Q: The target is a nucleotidyltransferase domain-containing protein from a Candidatus Pacearchaeota archaeon.

Target sequence: MSKKIPNIEKILDFKEFLDDIVLVTGSYANNKQTSKSDIDLVIITKEDPFKKQKLIDNLTSLFLPKFHPIVISYKDFIEMLLDTKENYGKEIFKNRLLFRNSRRYYELIKEAVKNGFRG

Starting nanobody, numbered sequentially: QVQLVESGGGLVQAGGSLRLSCAASGSIFIFLGAGWYRQAPGKQRELVAAISFAGSTTYADSVKGRFTISRDNAKNTVYLQMNSLKPGDTAVYYCNLLAYEGKPLRDYWGQGTQVTVSS

The predicted pose of the binder on its target:
């Protein structure tokens, strides 16, 4: 959690994501980033993920280093955790830096565990 | 490596129906999200429909109520049921899958399937 992520504060300052879980996964989350690495940003929202995806794509489009933002819903995340196949939700679980609403993130994990997730 | 197999296109009379399929093979993961895009001659490629991991959908206004996107995560397949087809639906249709393959997320695009609606 001591790792500084370039431009993350600009995303956190954007009020449209105030109620969302904001996290980073991938190489920036496990300290394996290089100068060529993109920032794998994830926003987990209770609202419409398609609308918010357009918003974050626009917000981050000119940032350097480059962001690869993905917006998913709470339901998407829980269903990914519960699925038997490997998927992006399980990668997030294994490797994340939480920047906003960590309590809500762990509430989603608890809900998944209640429904059979064994991570 | 992920391979996309699109099927279901062809020639149909106005008012008819087609069902497009796009199957991802060679992958051990479930795609995060999927969409169908179309491109008519002389026009830009446009989003027709998209579906999230958990099944939330969005549609272009021009197809809403006539087209239905769905997915079968067990088969890594996305479908587009196209009803009440109009000559204006004539285009090459492309599937797009957003996939995690054990590394960064990747967009995969099909080669396209022609849909021709005769009046």
């Amino acid at each position: 959690m001591s790792k500084k992520i370039p431009n993350i504060e600009k995303i956190l300052d954007f009020k449209e994501f105030l109620d969302d879980i904001v996290l980073v996964t991938g190489s920036y989350a496990n300290n394996k980033q290089t100068s060529k690495s993109d920032i794998d940003l994830v926003i987990i929202t209770k609202e419409d993920p398609f609308k918010k995806q357009k918003l974050i794509d626009n917000l981050t489009s000119l940032f350097l280093p480059k962001f690869h933002p993905i917006v998913i819903s709470y339901k998407d995340f829980i269903e990914m955790l519960l699925d038997t196949k490997e998927n992006y939700g399980k990668e997030i679980f294994k490797n994340r830096l939480l920047f906003r609403n960590s309590r809500r993130y762990y509430e989603l994990i608890k809900e998944a565990v209640k429904n059979g997730f064994r991570g | 490596q992920v391979q996309l197999v699109e099927s279901g296109g062809g020639l149909v009379q106005a008012g008819g129906s087609l069902r497009l399929s796009c199957a991802a093979s060679g992958s051990i993961f479930i795609f995060l999200g999927a969409g169908w895009y179309r491109q008519a001659p002389g026009k830009q490629r446009e989003l027709v429909a998209a579906i999230s991991f958990a099944g939330s959908t969005t549609y272009a206004d021009s197809v809403k109520g006539r087209f239905t996107i769905s997915r079968d995560n067990a088969k890594n397949t996305v479908y587009l049921q196209m009803n009440s087809l109009k000559p204006g639906d004539t285009a090459v249709y492309y599937c797009n899958l957003l996939a995690y393959e054990g590394k960064p997320l990747r967009d995969y695009w099909g080669q396209g399937t022609q849909v021709t609606v005769s009046s």

A: All structures and shifts in binding here are computed predictions, with no measurement to confirm them.

Q: What comes of changing the binder's L to R at position 32, T to A at 58 and L to G at 105?

A: Both leucines rest against target I70 and Y88, L32 also reaches target M80, and T58 meets target F50. The result is a large predicted loss. The binder shifts, R32 hydrogen-bonds to target Q53, and G105 has no lasting contact. Stripping leucines from a hydrophobic patch probably hurts.

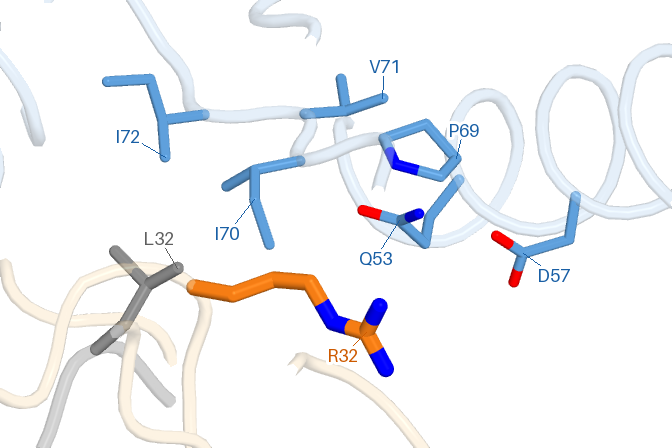
L to R at 32 near target Q53 and I70, overlaid with the old side chain gray, the new orange and target residues blue. Dashes in these pictures mark polar contacts in a single prediction; the discussion ignores those that don't recur across predictions.

Q: What about I to S at position 30, T to D at 58 and Y to F at 100?

A: I30 touches target K85 and E86, T58 meets target F50, and Y100 lies against target N87 and Y88 while hydrogen-bonding to E91. A large predicted gain makes this the working design. S30 bonds to the target's E86 backbone, D58 retains its contact, and F100 gives up the hydrogen bond but adds packing on target E86. A better fit along this loop may explain it, though no mutation is isolated.

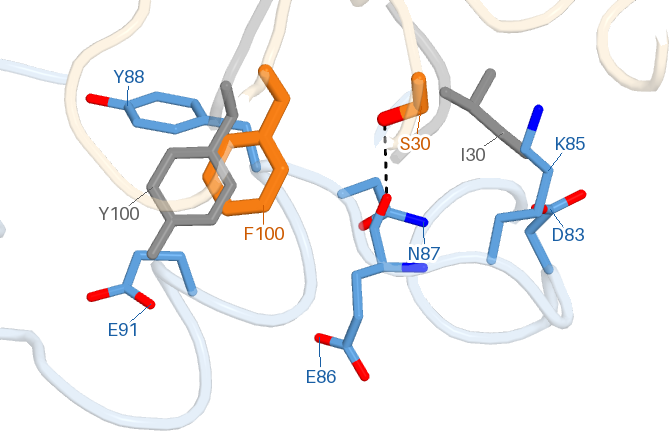
Y to F at 100 and I to S at 30, with target K85, E86, Y88 and E91.

Q: And I to V at position 51, S to D at 52 and L to F at 98?

A: I51 and L98 graze target F50 and I70 respectively, while S52 hydrogen-bonds to target D76. The predicted loss is large, with no reliable binding arrangement. Aspartate may repel target D76.

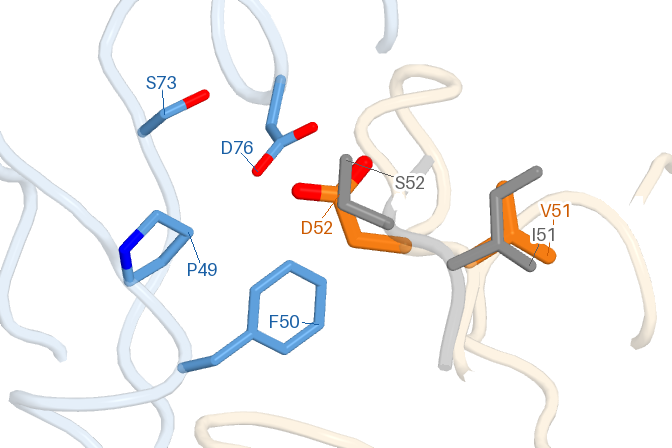
S to D at 52 and I to V at 51, overlaid near target F50 and D76.

Q: How about A to M at position 50, S to R at 52 and A to H at 54?

A: A50 meets target F50, S52 bonds to target D76, and A54 nestles against target K75, D76 and E79. This brings a large predicted loss and an uncertain placement. Three bigger side chains probably overcrowd CDR2.

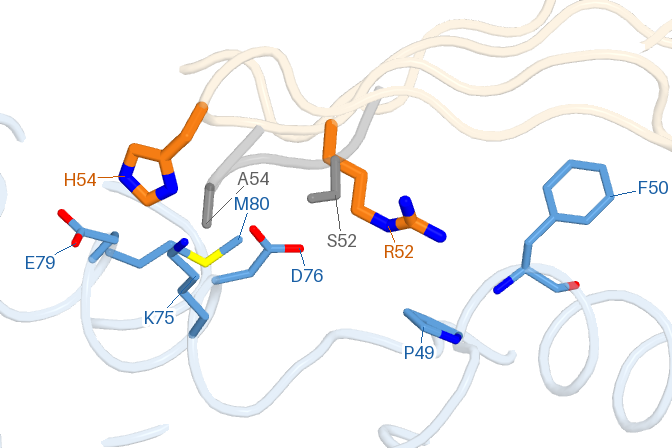
A to H at 54 and S to R at 52, with target K75, D76 and E79.

Q: What follows from F to W at position 29, A to N at 54 and T to V at 57?

A: F29 contacts target K85 and E86, A54 adjoins the target's D76 helix, and T57 skims target F50. A large loss is predicted. N54 adds hydrogen bonds to target S73 and D76, but binder F53 stops packing on D76, and backbone bonds from binder positions 29 and 73 to target K85 disappear. The additions may disturb the surrounding fit.

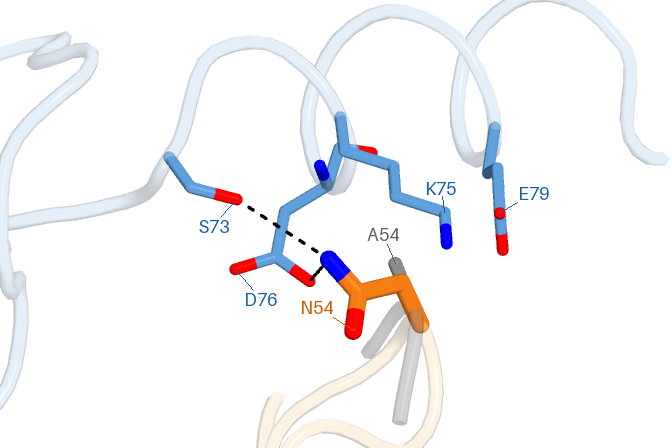
A to N at 54, with target S73 and D76.

Q: What about L to Y at position 32, S to M at 52 and L to Q at 105?

A: L32 covers target I70 and M80, S52 bonds to target D76, and L105 meets target H68, I70 and Y88. They give a large predicted loss. The binder moves, and although Y32 and M52 touch more residues, the serine's bond is gone and Q105 only brushes target H68. Extra bulk apparently cannot compensate.

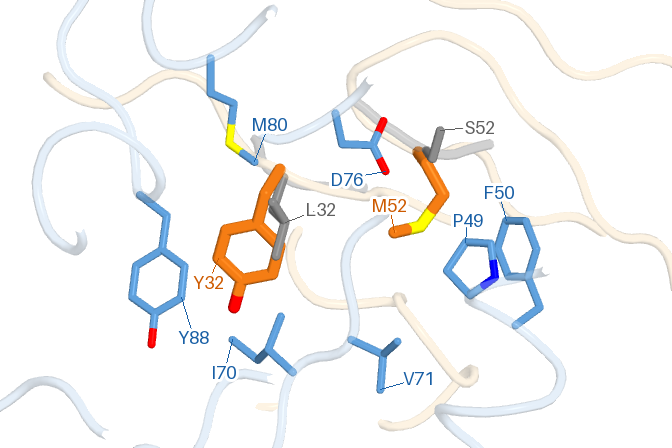
L to Y at 32 and S to M at 52, with target F50, I70 and D76.

Q: And S to D at position 52, T to R at 57 and F to L at 100?

A: S52 bonds to target D76, T57 grazes target F50, and F100 lies against target E86, N87, Y88 and E91. This is a large predicted loss, without a dependable structure. Charge repulsion at 52 and the missing ring at 100 are both plausible causes.

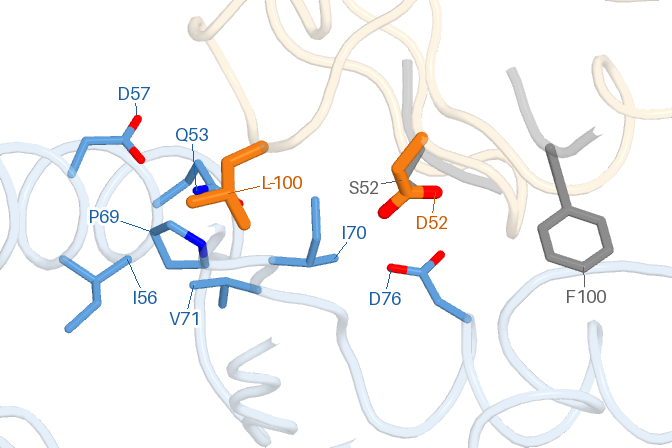
F to L at 100 and S to D at 52, overlaid with target I70 and D76.

Q: How do S to G at position 30 and A to N at 54 fare?

A: S30 bonds to the target's E86 backbone, and A54 touches target K75, D76 and E79. The pair brings a large predicted loss. G30 bonds through its backbone instead, and N54 bonds to target S73 and D76 but leaves E79. Binder N73 again loses target K85. Both asparagine variants suggest alanine fits better, though neither isolates it.

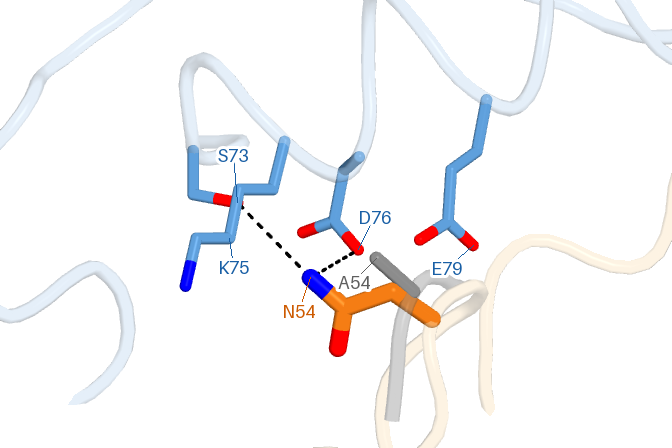
A to N at 54, with target S73, D76 and E79.

Q: What about S to N at position 52 and L to V at 105?

A: S52 bonds to target D76, and L105 rests on target H68, I70 and Y88. Again the predicted loss is large. In a shifted arrangement, N52 finds no stable partner and V105 scarcely reaches target I70. Losing the serine's bond may unseat CDR2.

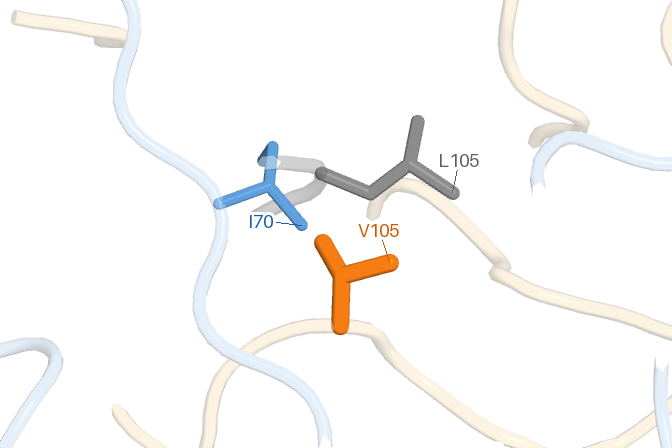
L to V at 105, overlaid beside target I70.

Q: And S to T at position 30, F to I at 53 and L to F at 98?

A: S30 bonds to target E86, F53 spans target D76, E79, M80 and D83, and L98 skims target I70. A large predicted loss follows, with no trustworthy placement. Isoleucine may cover the helix less well than a ring.

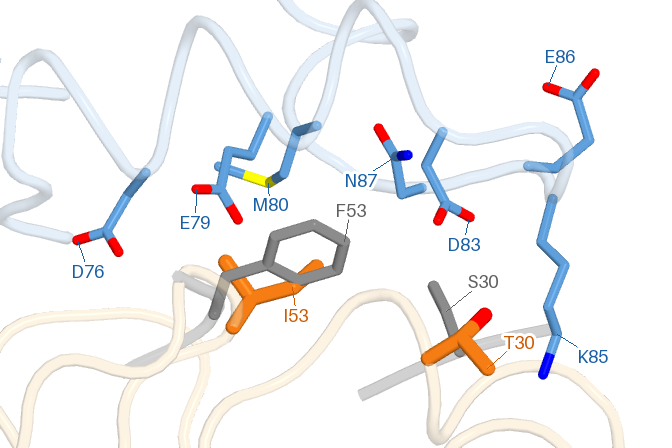
F to I at 53 and S to T at 30, overlaid near target M80 and E86.

Q: What of S to T at position 30, F to Y at 53 and A to D at 54?

A: S30 holds the target's E86 backbone, while F53 and A54 both meet target D76 and E79. The prediction is a large loss, and the geometry is unresolved. Aspartate beside two target acids is a likely liability.

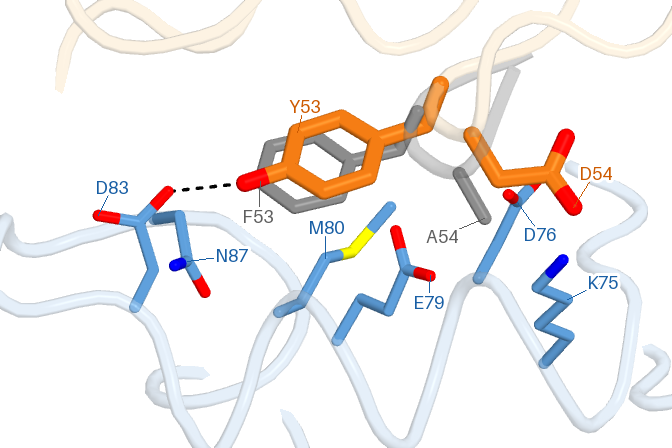
F to Y at 53 and A to D at 54, with target D76 and E79.

Q: How about F to Y at position 29, S to G at 30 and S to L at 52?

A: F29 contacts target K85 and E86, and the serines bond to target E86 and D76 respectively. This gives a predicted loss, though a milder one. Y29 and G30 still reach target E86, L52 packs against target P49, F50 and D76, and binder D58 gains a salt bridge to target K54. These may partly offset lost hydrogen bonds to target D76 and K85.

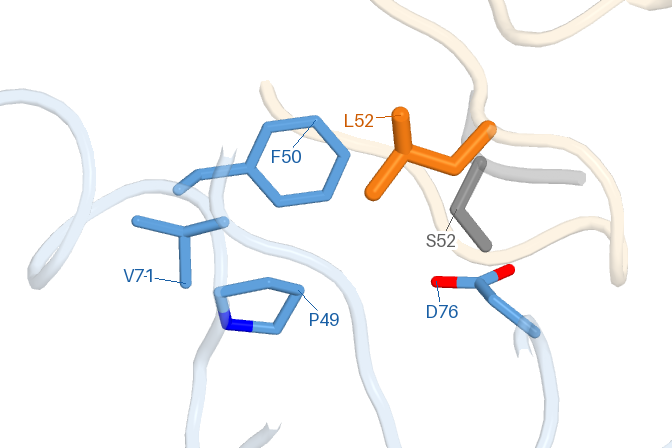
S to L at 52, with target P49, F50 and D76.

Q: And S to K at position 30, F to M at 53 and L to K at 105?

A: S30 bonds to target E86, F53 covers the target's D76 helix, and L105 meets target H68, I70 and Y88. The outcome is a large predicted loss. No reliable structure emerges, but lysine at 105 would bring charge to a largely hydrophobic patch.

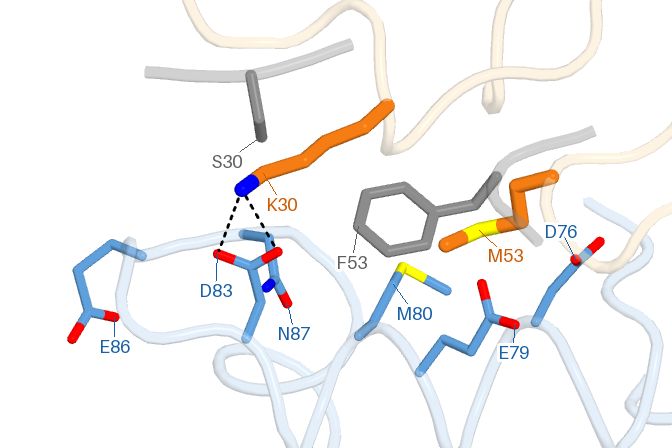
F to M at 53 and S to K at 30, with target M80 and E86.

Q: What comes of S to H at position 30, F to N at 100 and L to F at 105?

A: S30 and F100 engage the target's E86 loop, and L105 sits against target H68, I70 and Y88. A large loss is predicted, with the binder's position unclear. Removing the ring at 100 may cost important packing.

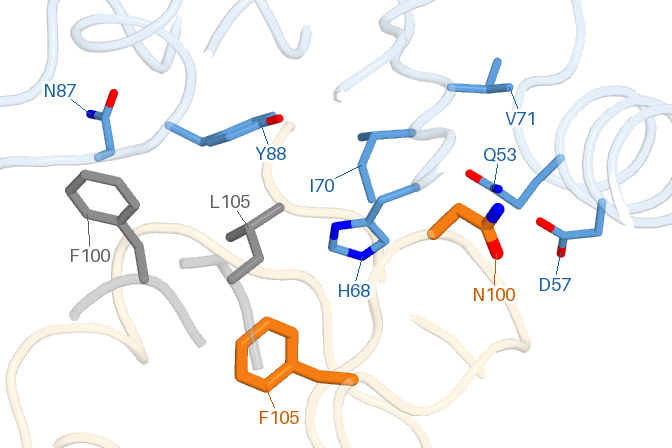
F to N at 100 and L to F at 105, overlaid near target I70 and Y88.

Q: What about L to F at position 32, A to Y at 50 and L to Q at 98?

A: L32 touches target I70 and M80, A50 meets target F50, and L98 grazes target I70. These produce a large predicted loss. The binder docks differently: F32 keeps its partners, Y50 brushes target E86, and Q98 has no consistent contact. Tyrosine may be too big to sit against target F50.

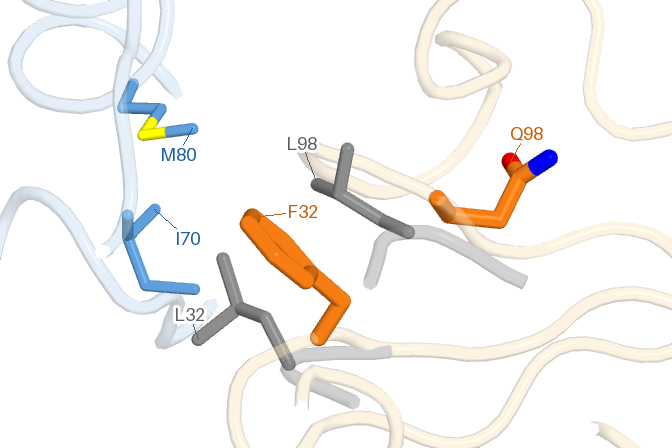
L to F at 32 and L to Q at 98, overlaid with target I70 and M80.

Q: And S to Y at position 30, L to M at 32 and F to S at 100?

A: S30 bonds to target E86, L32 covers target I70 and M80, and F100 meets target E86, N87, Y88 and E91. Here too the predicted loss is large. The binder shifts, M32 adds target Y88, and Y30 takes over most of the ring's partners as S100 disengages. A ring supplied from position 30 seems a poor substitute.

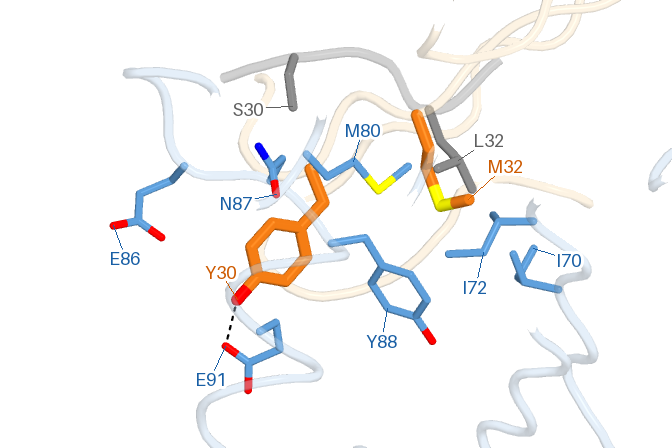
L to M at 32 and S to Y at 30, with target I70, Y88 and E91.

Q: How do F to L at position 29 and L to V at 105 fare?

A: F29 contacts target K85 and E86, and L105 rests on target H68, I70 and Y88. This is a predicted gain, and both mutations join the working design. L29 keeps only light contact, while V105 packs against target I70 and Y88 and makes a backbone hydrogen bond to H68. Binder L98 settles onto target I70, and binder P104 onto target D40 and Y88. Valine may seat CDR3 more closely, which suggests its earlier loss owes more to the accompanying N52, though valine is never tested alone.

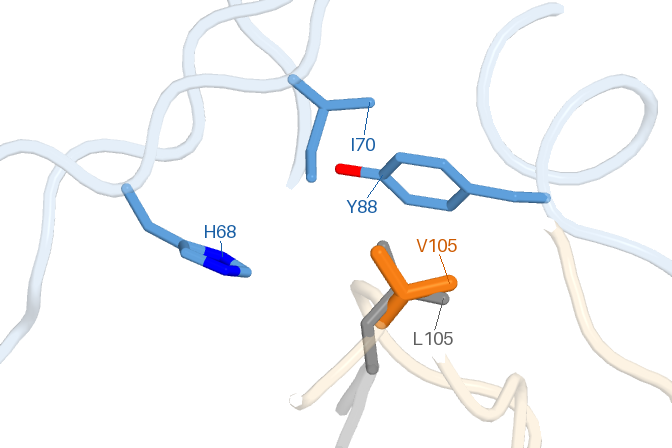
L to V at 105, with target H68, I70 and Y88.

Q: Which design comes out best overall?

A: The one carrying L29, S30, D58, F100 and V105, a large predicted gain over the start, with a confidently modelled interface.

Final sequence: QVQLVESGGGLVQAGGSLRLSCAASGSILSFLGAGWYRQAPGKQRELVAAISFAGSTDYADSVKGRFTISRDNAKNTVYLQMNSLKPGDTAVYYCNLLAFEGKPVRDYWGQGTQVTVSS

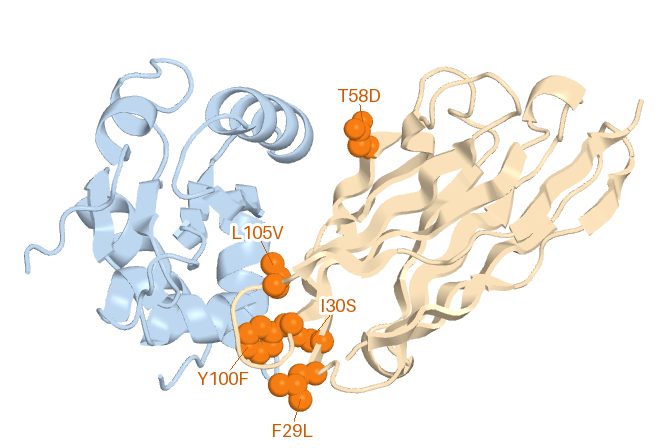
The whole final complex, with the target pale blue, the binder pale orange and side chains differing from the start as orange spheres.

Q: What does this target want from a binder?

A: Against the target's acidic D76 helix, the predictions favor a small hydrogen-bonding serine at binder position 52, phenylalanine at 53 and alanine at 54, with another alanine at 50 facing target F50. The patch of target I70, M80 and Y88 suits aliphatic binder residues: leucine at 32 and 98, and valine at 105. Along the target's E86 loop, they favor serine at 30 to bond to the backbone and phenylalanine at 100 for packing.

They disfavor bulk or negative charge at 52 and 54, polar or charged side chains on the hydrophobic patch, and removing the rings at 53 and 100. Because every trial combines mutations, each of these preferences remains an inference.